Interviewer: How does a small helical protein grip a surface where greasy leucines and valines are mixed with charged and polar side chains? That is the problem at this site on YbaB, a DNA-binding protein from Actinomycetes.

The target sequence, possibly one domain of the protein, is: MGIEPGQVDIGNSALAAVLIEVDEQRDRLRALAEEMREATVEATSKDRLITVVINARGLLTGLSIDPLAMRRYRAGQLADEIALLVRRADDELTERRNRLVGELVQNQGPGYSDLY

The starting binder, 67 residues long, is: MKNEYEEKFEEFLLDIAEELKEIGGDKKFIKKYLRKASKLFQSPDKRLNSKAVEKTIEKVIEKVFSQ

Predicted starting complex, target first:
């Protein structure tokens, strides 16, 4: 057997440390993904007559139209406003996702390309 | 030992890419993240060169987005 106990442990310790950090990163990302799966974003028109709600998959899960909007907007204008609100909500959700995941990457330590 | 390290690296990138796609990440965003995350495998015993890392990232992206 003549092998010194520390030789295998040194090599295995370096790999084990990397794998522990990898597992922690995986767990943090999974927690973020679960939070994002439940996330919704709301966008409201300037006159506050129209509100849309978008989930993380970009699906419209809520739409509120004040009856007054039905009188002020022609059908085409109403459709255009809803489409604009959906795009704004989706942009905000995209920005939230990018910010949260970007913060996660920043916590990995030195060596990544967007350091400071 | 070499094969296990490379297998764990690819597995790590696949898991991350799949999770990011599920929350709406596109190819460009996921590639950027994978490049940053790959730096976790830059131990004192650096095992992968930059070309191998990029090849693995492209492979992972193709797998995730071909599904």
């Amino acid at each position: 057997m003549g092998i010194e106990p520390g030789q295998v442990d040194i090599g295995n310790s370096a790999l084990a440390a990397v794998l522990i950090e990898v597992d922690e990163q995986r767990d943090r990302l999974r927690a973020l993904a679960e939070e994002m799966r439940e996330a919704t974003v709301e966008a409201t028109s300037k006159d506050r007559l129209i509100t849309v709600v978008i989930n993380a998959r970009g699906l419209l899960t809520g739409l509120s139209i004040d009856p007054l909007a039905m009188r002020r907007y022609r059908a085409g204008q109403l459709a255009d406003e809803i489409a604009l609100l959906v795009r704004r909500a989706d942009d905000e959700l995209t920005e939230r996702r990018n910010r949260l995941v970007g913060e996660l990457v920043q916590n990995q330590g030195p060596g990544y390309s967007d350091l400071y | 030992m070499k094969n296990e390290y490379e297998e764990k690296f690819e597995e790590f990138l696949l898991d991350i890419a799949e999770e990011l796609k599920e929350i709406g990440g596109d190819k460009k965003f996921i590639k950027k993240y994978l490049r940053k995350a790959s730096k976790l495998f830059q131990s004192p015993d650096k095992r992968l060169n930059s070309k191998a890392v990029e090849k693995t990232i492209e492979k992972v992206i193709e797998k995730v987005f071909s599904q």

Designer: It has to bury nonpolar surface without stranding polar groups. All structures and outcomes here are computed, by comparing predicted interfaces, and none is measured. The starting design has no reliable pose on the target.

Interviewer: The first mutant changes F to H at position 12, in the binder's first helix, and K to R at position 39, in its second. Neither has known contacts to begin with. Is that a predicted upgrade?

Designer: No, a downgrade, so the starting design stays. This mutant cannot be placed confidently either, leaving no contacts to explain the result.

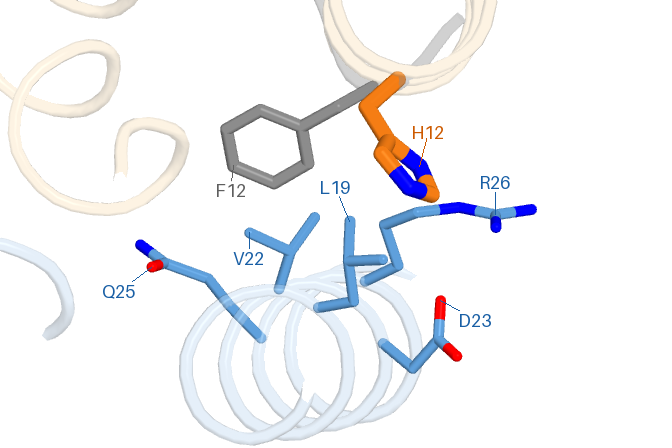
F to H at position 12, with the old side chain gray, the new one orange, and target residues L19, V22, D23, Q25 and R26 blue. Each close-up shows one of several predicted models, with close polar atoms joined by dashes; some don't hold up in repeat predictions, and the text doesn't count them.

Interviewer: What about A to T at position 37, in the second helix, again with no known contacts? Harmful or helpful in the model?

Designer: Helpful, and it becomes the best design so far. A pose emerges in which T37 hydrogen-bonds to the target's Q25. Threonine supplies a hydroxyl that alanine lacks, which may help fix the helix in place.

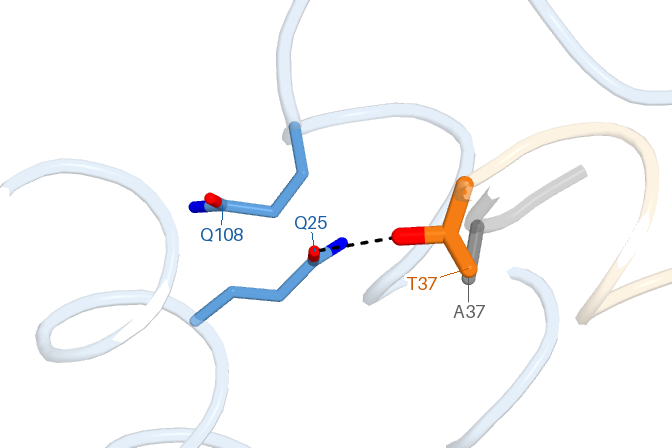
A to T at position 37, with target Q25 and Q108.

Interviewer: Next is D to F at position 15, in the first helix. The aspartate forms a salt bridge with target R26. Is the predicted binder stronger or weaker?

Designer: Weaker, so D15 stays. The pose becomes uncertain. A large nonpolar ring probably suits this charged neighborhood poorly.

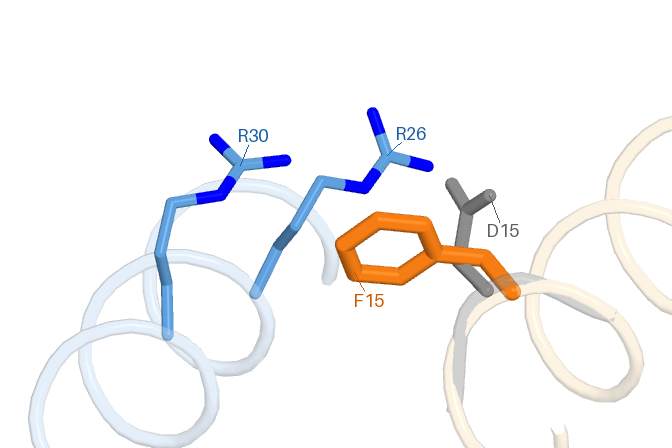
D to F at position 15, with target R26 and R30.

Interviewer: Now E to R at position 18 and I to M at position 23, both in the first helix. E18 has no lasting contact. I23 rests against target A33, M36 and R97, and its backbone hydrogen-bonds to R97. An upgrade?

Designer: Yes, a predicted upgrade, and both carry forward. M23 keeps those contacts and adds target L32, while R18 finds no steady partner. The binder's Y33 loses a hydrogen bond to target Q25. Methionine's longer, flexible chain may fill the patch better, but the two mutations cannot be credited separately.

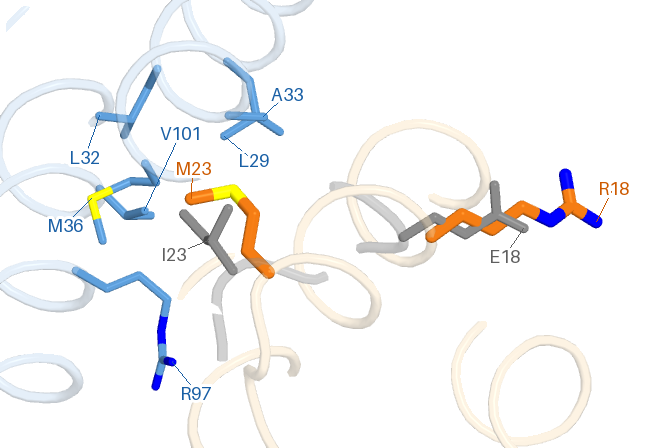
I to M at position 23 and E to R at position 18, with target L29, L32, A33, M36, R97 and V101.

Interviewer: Then G to A at position 25, in the loop after the first helix. The glycine only grazes target R97. Harmful or helpful?

Designer: Very helpful in the prediction, giving a new best design so far. Alanine also just grazes R97, and the new contacts are distant: the binder's Y5 meets target Y112, the L40 backbone bonds to that of Y112, and the Q42 backbone bonds to target S113. Alanine restricts backbone freedom, so it may steady the loop, though its own contacts don't explain the gain.

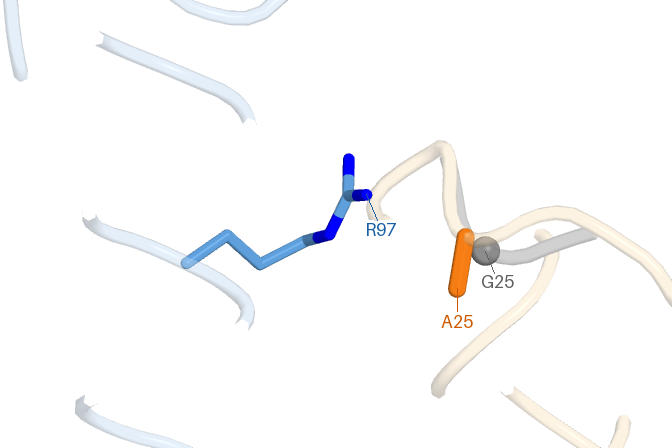
G to A at position 25, with target R97.

Interviewer: How about S to N at position 43, in the loop after the second helix, where serine lies against target Y112? Stronger or weaker?

Designer: Predicted weaker, and we keep serine. The binder shifts, N43 only brushes target V18, and those contacts with target Y112 and S113 disappear. The bulkier amide may not fit where serine does.

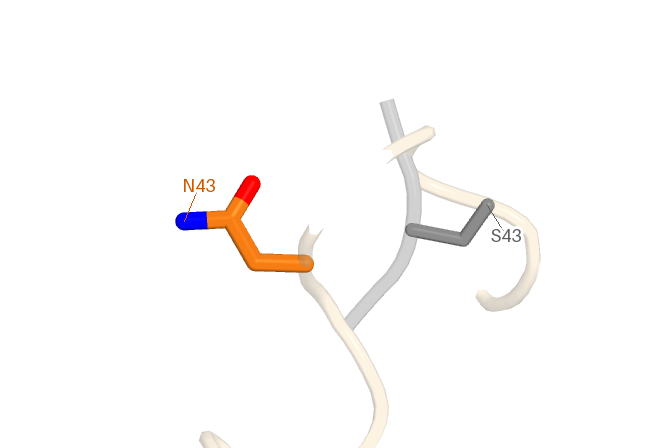
S to N at position 43, with the old binder laid onto the new pose and no target residue near enough to draw.

Interviewer: Take F to H at position 12, alone this time. Phenylalanine now sits against target V22 and Q25. Is it an upgrade?

Designer: No, a predicted downgrade, so it is set aside. H12 touches only V22. The binder's T37 trades a hydrogen bond with target Q108 for one with Q25, a partner it had lost along the way. The binder's D15 loses its salt bridge and Y5 leaves target Y112. In these surroundings, the smaller, more polar ring seems to give up packing without enough in return.

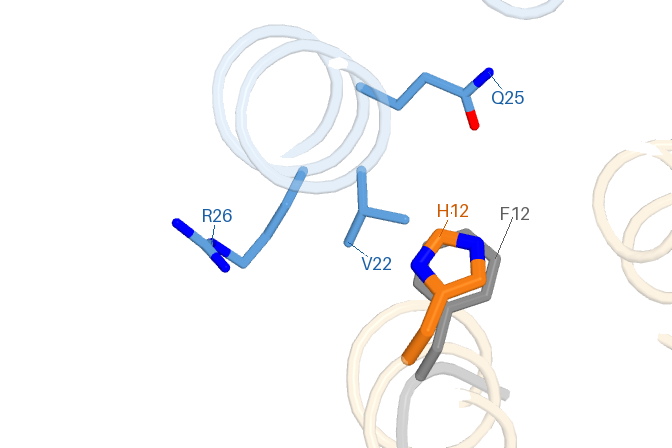
F to H at position 12, with target V22, Q25 and R26.

Interviewer: Now M to S at position 23 and Y to V at position 33. M23 covers target L32, A33, M36 and R97, and Y33, in the second helix, lies on target V101 and V105. Harmful or helpful?

Designer: Very harmful in the model, and neither is kept. No dependable pose remains. Both side chains shrink over largely nonpolar patches, probably leaving gaps, but either could be responsible.

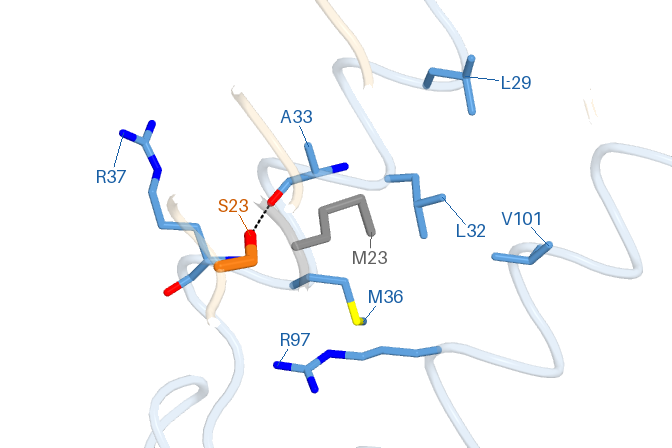
M to S at position 23, with target L29, L32, A33, M36, R37, R97 and V101.

Interviewer: Another mutant pairs F to H at position 12 with Y to I at position 33. The old rings touch target V22 and Q25, and V101 and V105, respectively. Stronger or weaker?

Designer: Predicted stronger, and this is now the best design so far. I33 keeps both valines, and H12 touches V22 while hydrogen-bonding to Q25. The binder's T37 again switches from Q108 to Q25, and its L40 gains V22, although the D15 salt bridge and the contact of Y5 with Y112 go. Since histidine alone fares worse, isoleucine makes the difference in this pair. Removing the bulky tyrosine may let Q25 settle between the binder's H12 and T37.

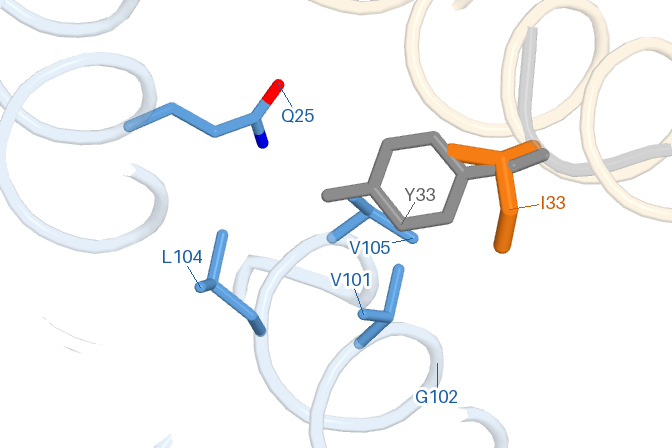
Y to I at position 33, with target Q25, V101, G102, L104 and V105.

Interviewer: What of T to A at position 37, where threonine bonds to target Q25? An upgrade?

Designer: No, a large predicted downgrade, so T37 stays. The binder can no longer be placed reliably. This mirrors the earlier change at this position and suggests that the hydroxyl anchors the interface.

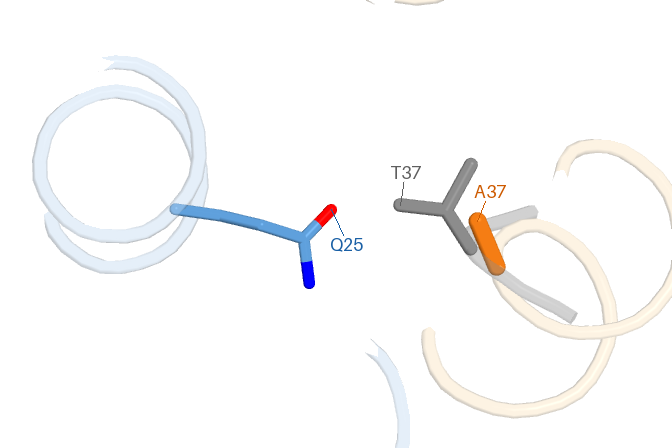
T to A at position 37, with the mutant laid onto the earlier design's pose and target Q25 shown.

Interviewer: Next, G to D at position 24, a loop residue whose backbone hydrogen-bonds to target R97. Harmful or helpful?

Designer: Roughly neutral in the prediction, and glycine stays. The bond survives, presumably because it needs no side chain. Aspartate gains no salt bridge with the arginine, and the binder's E19 loses contact with target A33.

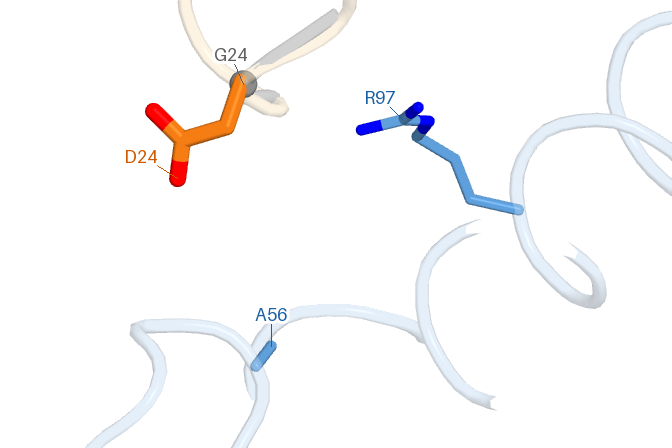
G to D at position 24, with target A56 and R97.

Interviewer: And F to Y at position 41, in the second helix, where the ring rests on target V18 and V22? Stronger or weaker?

Designer: Predicted much weaker, so it is dropped. Tyrosine still touches both valines, but the binder's L20 loses target L29, T37 loses Q25, and L40 loses V22. Valine side chains offer a hydroxyl no partner, and accommodating it may push the helices out of position.

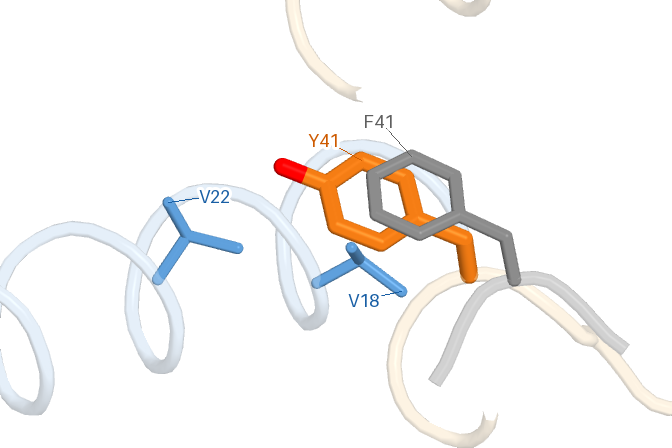
F to Y at position 41, with target V18 and V22.

Interviewer: Consider L to P at position 40 with A to V at position 52. L40, in the second helix, touches target E21 and V22, while A52, in the third, has no steady contact. An upgrade?

Designer: No, a large downgrade in the model, and neither carries forward. P40 touches target E21 and Q108, and V52 stays unengaged. The binder's Y5 gains target V18 and H12 rests against Q25, but L20 leaves target L29, and T37 now bonds to Q25 through its backbone instead. Proline disrupts helices, making it the likelier cause, though it is not tested alone.

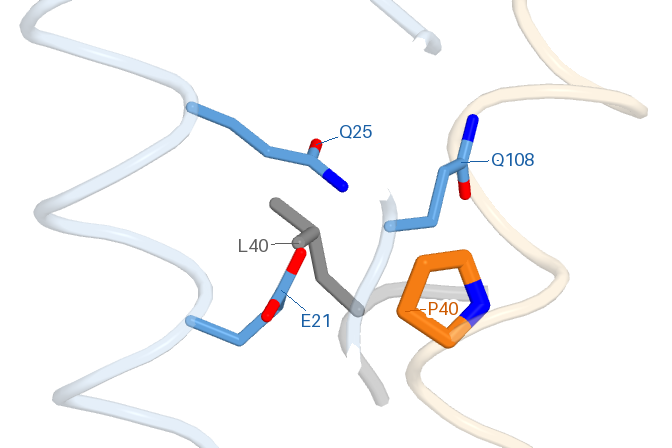
L to P at position 40, with the old binder laid onto the new pose and target E21, Q25 and Q108 shown.

Interviewer: Then K to M at position 36, in the second helix, where lysine leans on target V105. Harmful or helpful?

Designer: Neither, by the prediction, so lysine remains. Methionine keeps V105 and adds target Q106. Both residues offer a long nonpolar stretch, which may be all this contact needs.

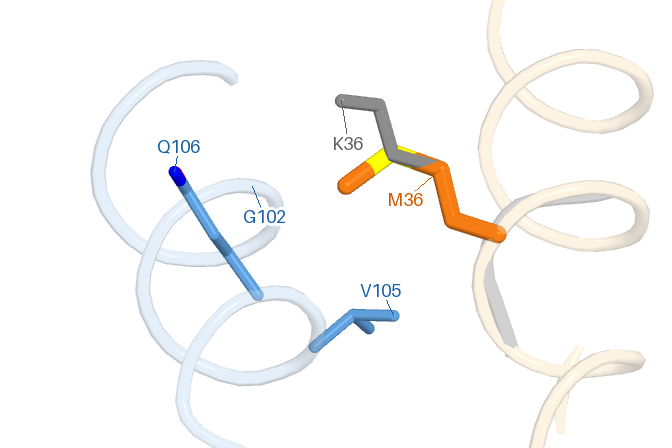
K to M at position 36, with target G102, V105 and Q106.

Interviewer: Now I to Q at position 16 and L to Q at position 20, in the first helix. Both touch target L29, and L20 also reaches V101. Stronger or weaker?

Designer: Predicted far weaker, with no trustworthy pose, and both are discarded. Burying polar amides against leucine and valine probably costs too much, and may also loosen the binder's own fold. Their separate effects are unknown.

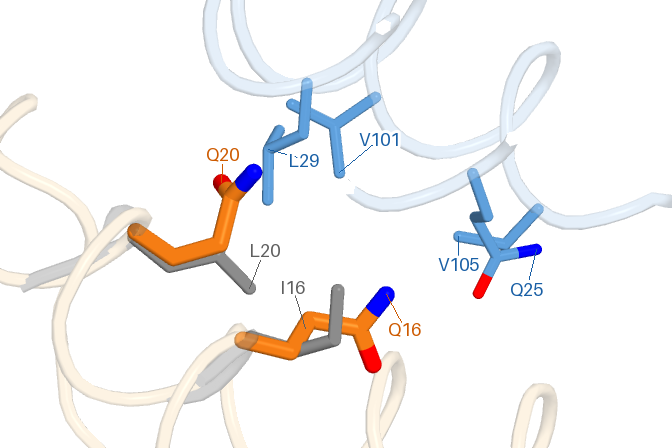
L to Q at position 20 and I to Q at position 16, with the mutant laid onto the earlier design's pose and target Q25, L29, V101 and V105 shown.

Interviewer: What about E to Q at position 4 and L to V at position 20? Both lie in the first helix, E4 against target L15, and L20 against L29 and V101. An upgrade?

Designer: No, a predicted sideways move, so the best design so far stands. Both replacements keep those contacts, and the binder's M23 adds V101. Position 20 seems to tolerate a smaller nonpolar residue, at least in this pair.

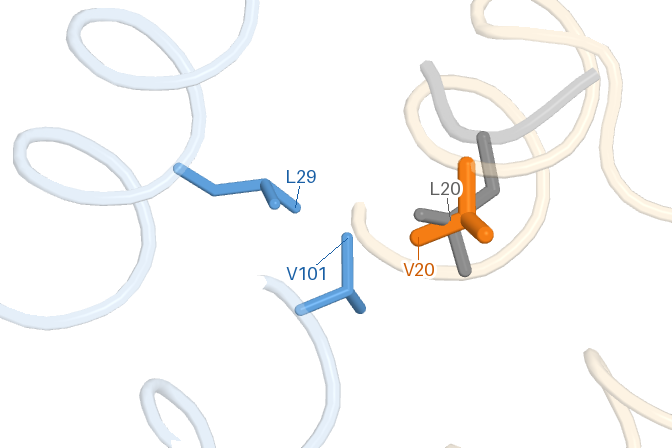
L to V at position 20, with target L29 and V101.

Interviewer: Which design comes out best overall?

Designer: The one carrying H12, R18, M23, A25, I33 and T37. It has a confident modelled interface and is predicted to be far better than the start.

Its sequence is: MKNEYEEKFEEHLLDIARELKEMGADKKFIKKILRKTSKLFQSPDKRLNSKAVEKTIEKVIEKVFSQ

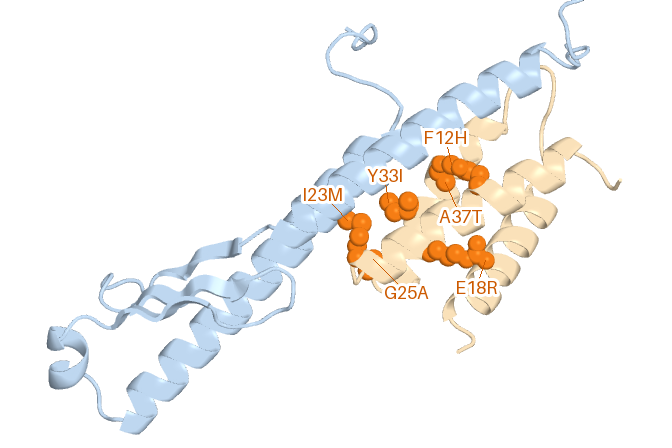
The whole final complex, with the target pale blue, the binder pale orange, and side chains that differ from the start as orange spheres.

Interviewer: So what does this target want from a binder?

Designer: The predictions favor nonpolar packing around a polar anchor. Target Q25 takes hydrogen bonds from the binder's T37 and H12, with histidine favored only alongside I33. The binder's I16 and L20 cover target L29, and M23 fills the patch at target L32, A33 and M36. On the second helix, I33 meets target V101 and V105, while L40 and F41 cover target V22, with F41 also reaching V18. In the binder's loop, alanine is favored over glycine at position 25, whereas positions 24 and 36 tolerate the substitutions tried.

The predictions disfavor alanine at binder position 37, tyrosine at 41, phenylalanine at 15 and asparagine at 43. From paired mutations, they also caution against glutamines at 16 and 20, shrinking 23 and 33 together, and proline within the second helix.